# Substitutions in a nanobody designed against ribosomal protein bS6

The target is small ribosomal subunit protein bS6 from Bacillota.

Target sequence: MNDYETMLVFRPDIEDEKREALIERLKSVIGEGSQFSVDNWGLRKLAYEINDYPEGYYSLIEFKSEPDVIKEITRVCRISDILLRYMTIAKEN

Starting nanobody, numbered sequentially along the chain: EVQLVESGGGLVQPGRSLTLSCAASGFTGEVIMMGWYRQAPGKQRELVAAIIFDDPIYIDSVRGRFTISRDNAKNSIYLQMNSLRPEDTALYYCARKTRYPDEEVARAYWGQGTQVTVSS

Structure prediction before any mutation:
């Protein structure tokens, strides 16, 4: 089990329920015992527009998982049309 | 071989200013984030300010007082801290999150920290 964080930047025009649904899907992929947590930072202006969006909704999730789970997290994020950006970071230790 | 070297901490009176510097060397790959975290005694390390995906982000308690900046030619970031308060007292860490080619996961790197003490 390694410590990870994933930064999610959602389109600003997405309903809260859709963001929450994606986060719940990620929690399900990661599984129980992950110490899963969500920190919603909210809408932030972008330094420049991404696909004509001048803002993004930032959420940070933290969790513990095996490294092979990260491939599925990445796949789910890659196919999601409500994300402008995403990135998983291995936390220091 | 990679290094993050912080400087600029010190003891100052409330209301004064400090500038922190962090020089990065030896890094390759894409910079996802560079920024500053702080840890006060008995507390968890917290984000203060960062450039994430090229966007500056600040926690609410420092917004308007602190300014993060980047000098790409010197591979450095700075934190201008104005109107310092006793609650800003902490060990300040530079952090860099970098994605290497062909890797799905970025890696986090930390400096040794520089102490900022705001006291009468």
């Amino acid at each position: 089990m390694n410590d990870y964080e994933t930064m999610l930047v959602f389109r600003p025009d997405i309903e809260d329920e859709k963001r929450e649904a994606l986060i719940e899907r990620l929690k399900s992929v990661i599984g129980e015992g992950s110490q899963f947590s969500v920190d919603n930072w909210g809408l932030r202006k972008l330094a420049y527009e991404i696909n004509d969006y001048p803002e993004g909704y930032y959420s940070l999730i933290e969790f513990k998982s095996e490294p092979d789970v990260i491939k599925e997290i990445t796949r789910v994020c890659r196919i999601s049309d409500i994300l402008l950006r995403y990135m998983t970071i291995a936390k220091e230790n | 071989e990679v290094q993050l070297v912080e400087s600029g901490g010190g003891l100052v009176q409330p209301g004064r200013s400090l500038t922190l510097s962090c020089a990065a060397s030896g890094f390759t790959g894409e910079v996802i984030m560079m920024g500053w975290y702080r840890q006060a005694p008995g507390k968890q390390r917290e984000l203060v300010a960062a450039i994430i995906f090229d966007d500056p982000i600040y926690i609410d308690s420092v917004r308007g007082r602190f300014t993060i900046s980047r000098d790409n030619a010197k591979n450095s970031i700075y934190l201008q801290m104005n109107s310092l308060r006793p609650e800003d007292t902490a060990l300040y860490y530079c952090a860099r999150k970098t994605r290497y080619p062909d890797e799905e996961v970025a890696r986090a790197y930390w400096g040794q920290g520089t102490q900022v003490t705001v006291s009468s």

All structures and outcomes below express a prediction model's view of the interface, and none is a laboratory measurement.

## CDR3 and CDR2 along the target's R85–A90 strand

Step 1 makes A106V in CDR3 of the starting nanobody, and predicted affinity falls sharply. Binder A106 lies against target M87 and I89, while its backbone hydrogen-bonds to the backbone of target T88 and A90. With valine, the model cannot place the binder with confidence. One inference is that the loop, in its present surroundings, has little room for a branched side chain so close to the target strand. The starting sequence remains the template, the best design so far and the basis of the next step.

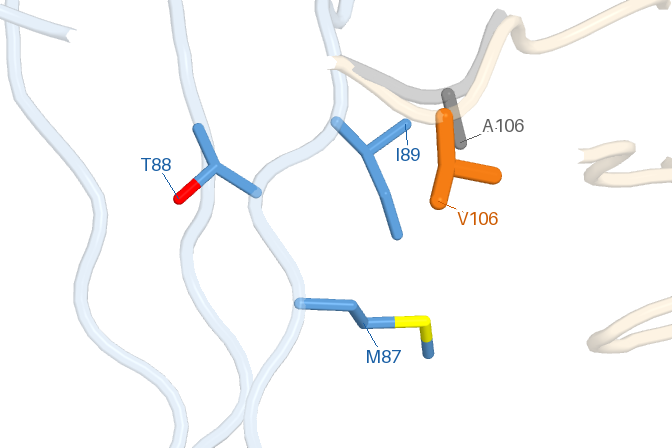
A106V is shown with target M87, T88 and I89, with the old side chain in gray, the new one in orange and target residues in blue. Only one of the repeated predictions is pictured each time, with dashes for its possible hydrogen bonds; a bond that most other predictions lack is treated as absent in the text.

Step 2 combines F53W/D54I/E104R, and predicted affinity is essentially unchanged. In CDR2, F53 contacts target V9, R85 and M87, whereas tryptophan contacts R85, Y86 and M87. Binder D54 only grazes target A47 and Y48, and isoleucine settles against both. In CDR3, E104 forms a hydrogen bond with target T74 and a salt bridge with target R78. Arginine gives these up and lies along the target helix at I70, K71 and T74. Gains and losses may cancel, and the combination is not carried forward.

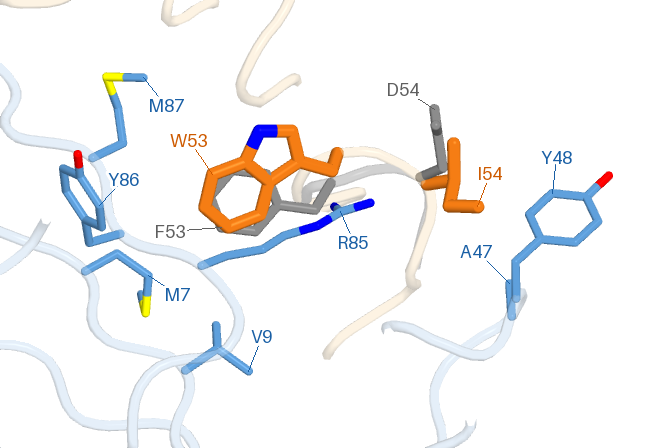
F53W and D54I are shown with target M7, V9, A47, Y48, R85, Y86 and M87.

Step 3 makes F53W alone, a predicted gain. The side chain again trades target V9 for Y86 while keeping R85 and M87, and neighboring binder D54 now rests against target Y48. The larger indole plausibly covers more of the strand, where methionine and the aliphatic part of arginine suit an aromatic partner. By comparison, D54I/E104R appears to have offset this benefit in step 2, although the cost cannot be assigned to either substitution. W53 enters the template.

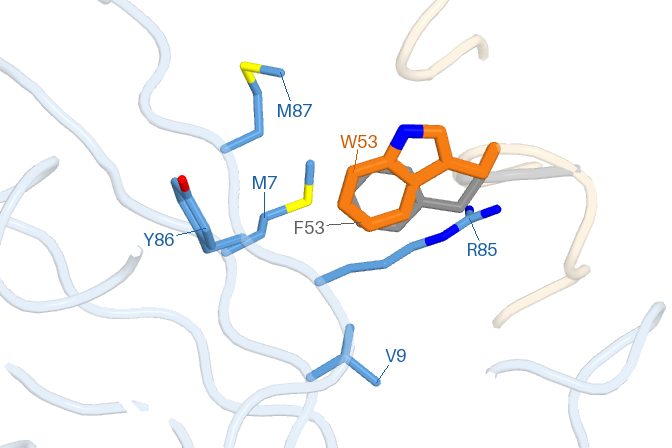
F53W is shown with target M7, V9, R85, Y86 and M87.

Step 4 introduces A106T, and the design is much less likely to bind, by the model. Alanine's fit against target M87 and I89 and its backbone pairing give way to a complex with no reliable arrangement. Threonine is polar but branches at the beta carbon as valine does, which suggests that shape matters more than polarity in this setting. The template keeps A106.

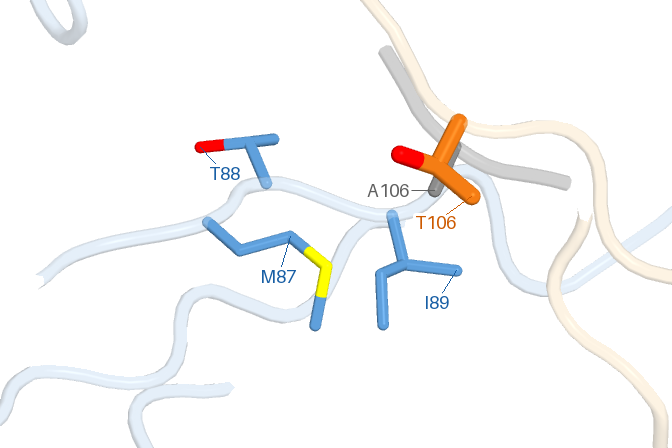
A106T is shown with target M87, T88 and I89.

## The sheet face and the loop around target L46

Step 5, R99F in CDR3, is predicted to be harmful. Arginine and phenylalanine both lie against target M87, so the contacts do not explain the loss. Aromatic rings often pair well with methionine, but that preference brings no net benefit here. R99 stays.

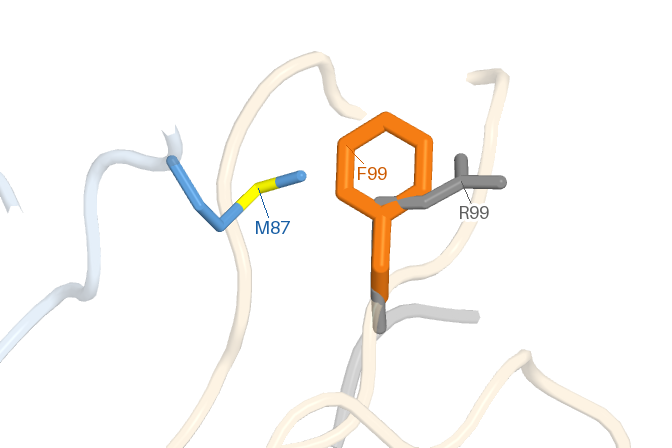
R99F is shown with target M87.

Step 6 makes Y58F in the binder's CDR2 and is predicted to be harmless, with no clear gain. Either ring only brushes target R44, so the tyrosine hydroxyl probably contributes little at this edge of the interface. The template is unchanged.

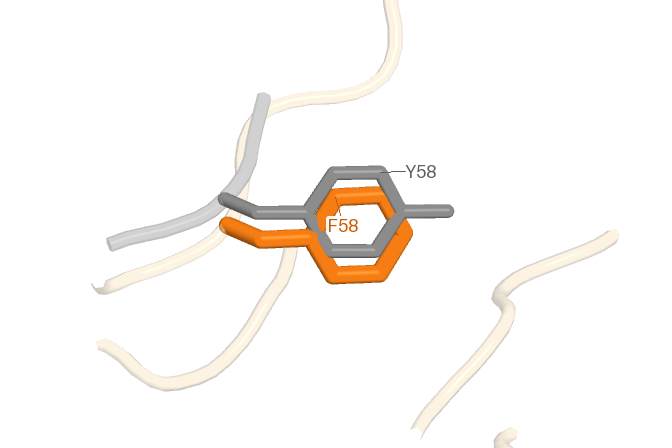
Binder Y58F is shown, with no target residue near enough to be drawn.

Step 7 places D55F in CDR2, and predicted affinity decreases. D55 sits against target L46 and A47 and hydrogen-bonds to the A47 backbone and to target Y58. Phenylalanine touches target L46, I50 and Y58, but its side chain cannot form those bonds. Elsewhere, binder I52 shifts from target W41 to Y58, and binder E104 gains contact with target I70. The added nonpolar surface apparently does not repay the loss of well-placed polar bonds, and D55 is retained.

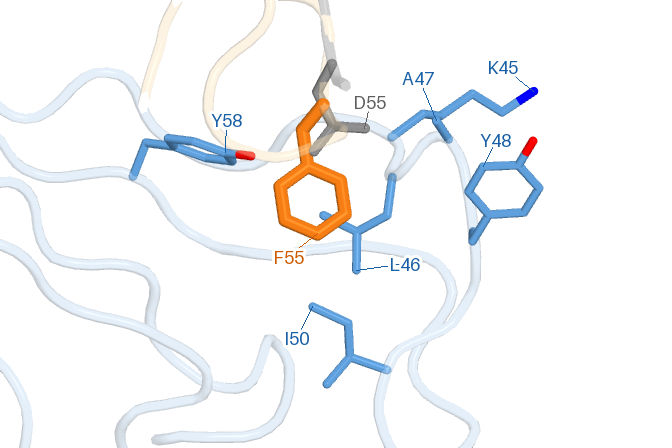
D55F is shown with target K45, L46, A47, Y48, I50 and Y58.

Step 8 shortens a CDR2 side chain with I52V, and predicted affinity holds about level. Isoleucine contacts target W41, whereas valine contacts target M7. Exchanging one hydrophobic partner for another seems to be an even trade. The template keeps I52.

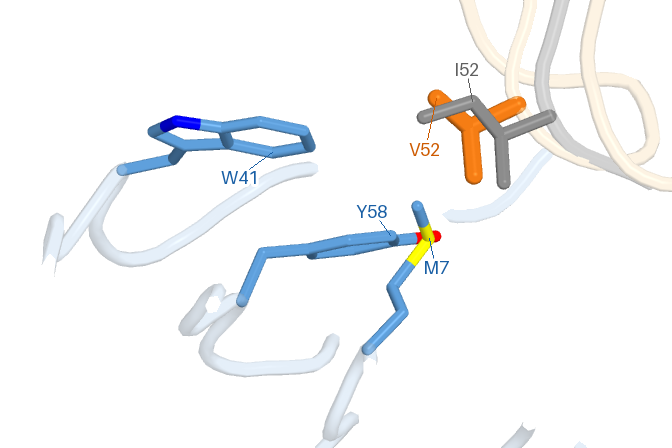
I52V is shown with target M7, W41 and Y58.

Step 9, K97H in CDR3, is a predicted loss. Lysine rests on target I89 and forms a salt bridge with target E5. Histidine preserves only the I89 contact. Being shorter and mostly uncharged at neutral pH, it is a poorer partner for the glutamate, which likely accounts for the result. K97 remains.

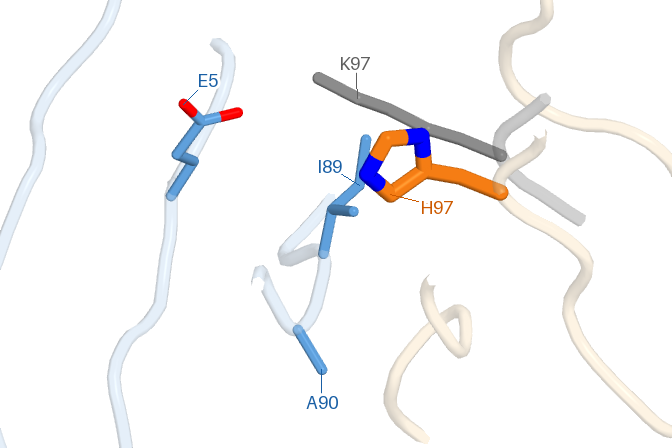
K97H is shown with target E5, I89 and A90.

## CDR3 at the end of the strand, near target A90

Step 10 makes A108S in CDR3, and predicted affinity rises. A108 already forms a backbone-to-backbone hydrogen bond with target A90. Serine keeps it, adds a side-chain hydrogen bond to the A90 backbone and comes into contact with target K91. A small hydroxyl-bearing residue seems well suited to securing the pairing where the target strand runs into a loop. S108 joins W53 in the template.

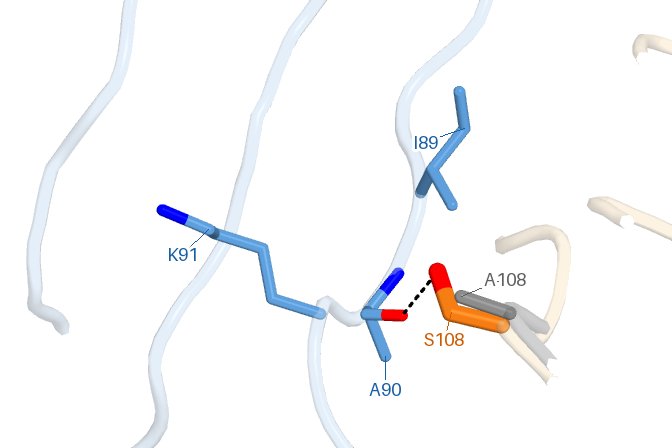
A108S is shown with target I89, A90 and K91.

Step 11 applies A106V to this updated template, giving a large predicted loss. This time valine has a defined position, with the same contacts to target M87 and I89 and the same backbone bonds as alanine. Its neighbors change, however: binder R99 loses target M87, and binder V105 loses target T88. The extra bulk may be accommodated at the expense of the surrounding loop, although these lost contacts need not be the cause. The substitution is set aside.

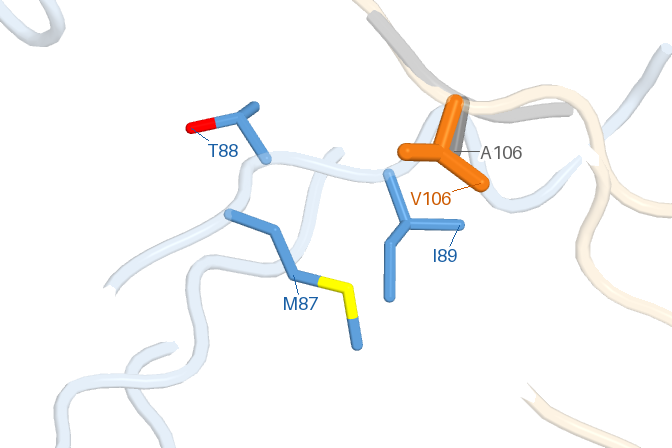
A106V is shown with target M87, T88 and I89.

Step 12 combines W53E/A106V/R107T, and predicted affinity drops steeply. In the template, W53 covers target M7, R85, Y86 and M87, A106 pairs with the target strand, and R107 makes only glancing contact with target I89, A90 and N93. The model finds no dependable placement for the variant. Replacing a broad aromatic surface with a carboxylate is plausibly costly, but A106V alone already causes a large loss on this template, so the effects of the other substitutions are unresolved. None is kept.

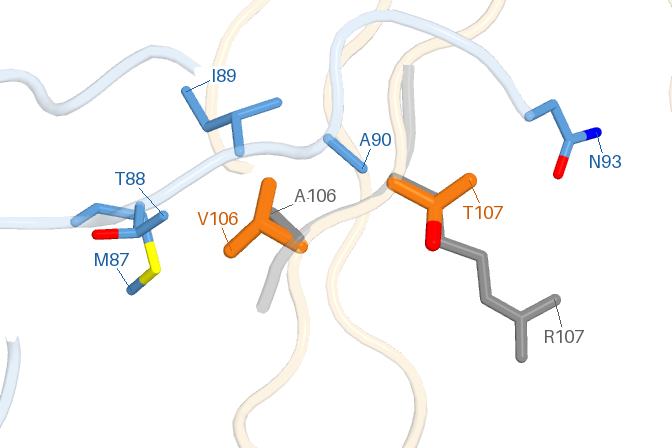
A106V and R107T are shown with the variant laid onto the template's pose, beside target M87, T88, I89, A90 and N93.

## The CDR loops around target W41 and M87

Step 13 introduces P56L in CDR2, and the design is more likely to bind, by the model. Neither residue makes a persistent contact with the target, so direct interactions do not explain the gain. Position 56 lies between binder D55 and I57, which both engage the target, and removing proline's backbone constraint may help them settle. L56 is carried forward.

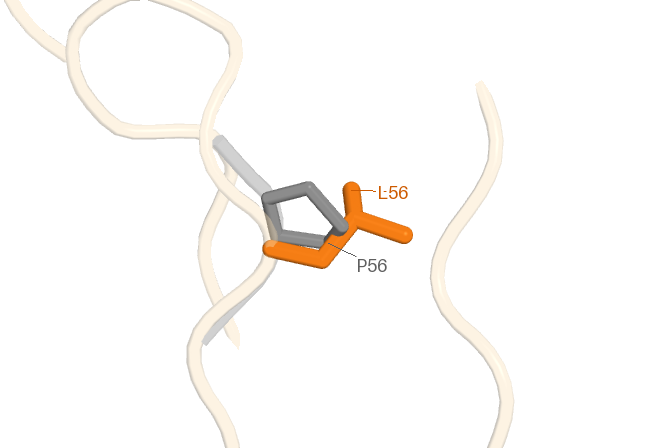
P56L is shown, with no target residue near enough to be drawn.

Step 14 makes A106V on the template containing L56, and it is predicted to be very harmful. As in step 11, valine preserves alanine's contacts, while binder R99 parts from target M87 and binder V105 from target T88. The change in CDR2 evidently does not help CDR3 accept the branched residue. A106 is retained.

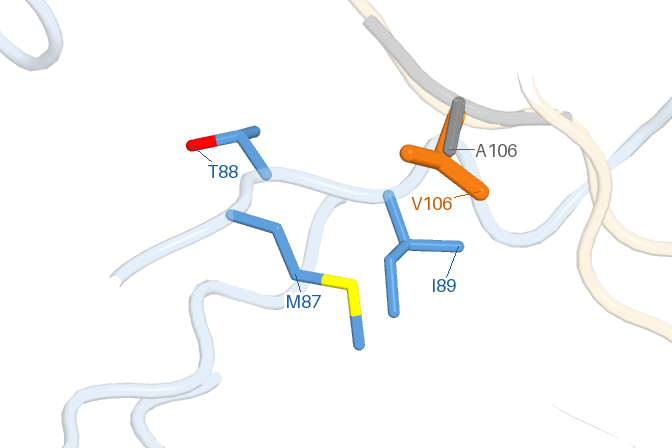
A106V is shown with target M87, T88 and I89.

Step 15 combines I52V/I57V/R107Y, and predicted affinity decreases greatly. Binder position 52 keeps target M7 but loses W41, and position 57 keeps target W41 but loses R44 and Y58. In CDR3, Y107 rests on target A90, while binder V105 loses target Y4, I89 and A90. Thinner packing in both loops is a reasonable explanation. I52V was neutral on an earlier template, but no single substitution can be blamed here, and the set is discarded.

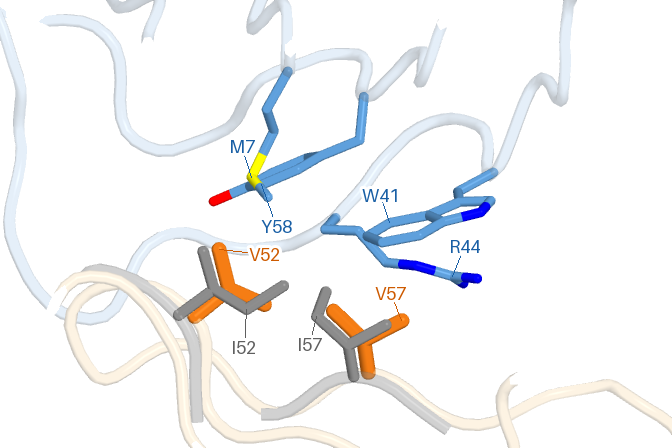
I57V and I52V are shown with target M7, W41, R44 and Y58.

Step 16 combines I32L/D102G/A106V, and predicted affinity increases. In CDR1, leucine contacts target M87 as isoleucine did. CDR3 position 102 has no lasting target contact as either aspartate or glycine. V106 keeps the backbone bonds and now lies against target T88 as well as M87 and I89, while binder S108 loses its backbone-to-backbone bond with target A90.

Binder R99 and V105 also lose the same contacts as in steps 11 and 14, so those losses alone cannot explain the earlier results. Glycine may give CDR3 the freedom to seat valine, or leucine may reshape the space around target M87, but neither substitution is tested alone. All three enter the template.

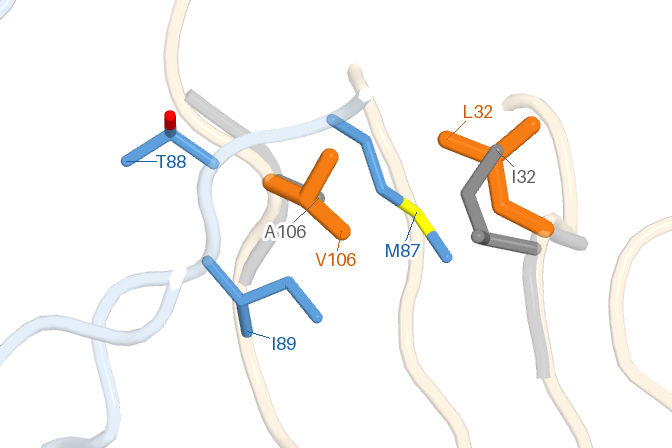
A106V and I32L are shown with target M87, T88 and I89.

## The whole interface

The best design overall is that of step 16, which carries I32L/F53W/P56L/D102G/A106V/A108S. Its predicted affinity is far above that of the starting nanobody, and its interface is modelled with confidence.

Final sequence: EVQLVESGGGLVQPGRSLTLSCAASGFTGEVLMMGWYRQAPGKQRELVAAIIWDDLIYIDSVRGRFTISRDNAKNSIYLQMNSLRPEDTALYYCARKTRYPGEEVVRSYWGQGTQVTVSS

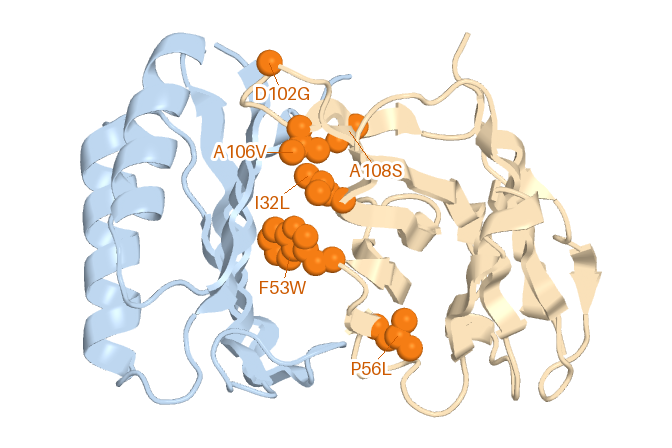
The final complex is shown with the target in pale blue, the binder in pale orange and the side chains that differ from the start as orange spheres.

The predictions favor a binder that pairs its CDR3 backbone with target T88 and A90 through position 106 and surrounds that pairing with nonpolar side chains. Binder V105 contacts target Y4, I70, I89 and A90, and binder L32 meets target M87. A large aromatic residue is favored at position 53, where tryptophan spans target M7, V9 and R85–M87 in the final complex. Aliphatic residues at binder positions 47, 52 and 57 cover target W41.

Around this core, the predictions favor specific polar partners: aspartate at 55 for the target A47 backbone and Y58, lysine at 97 for target E5, and serine at 108 for the target A90 backbone. Binder E104 hydrogen-bonds to target T74, although its contribution is not isolated. Leucine is preferred to proline at 56 despite having no steady contact.

The predictions disfavor phenylalanine at binder positions 55 and 99, histidine at 97, and shortening both 52 and 57 alongside R107Y. A beta-branched residue at 106 is strongly disfavored as a lone substitution, and valine is favored there only in the company of L32 and G102.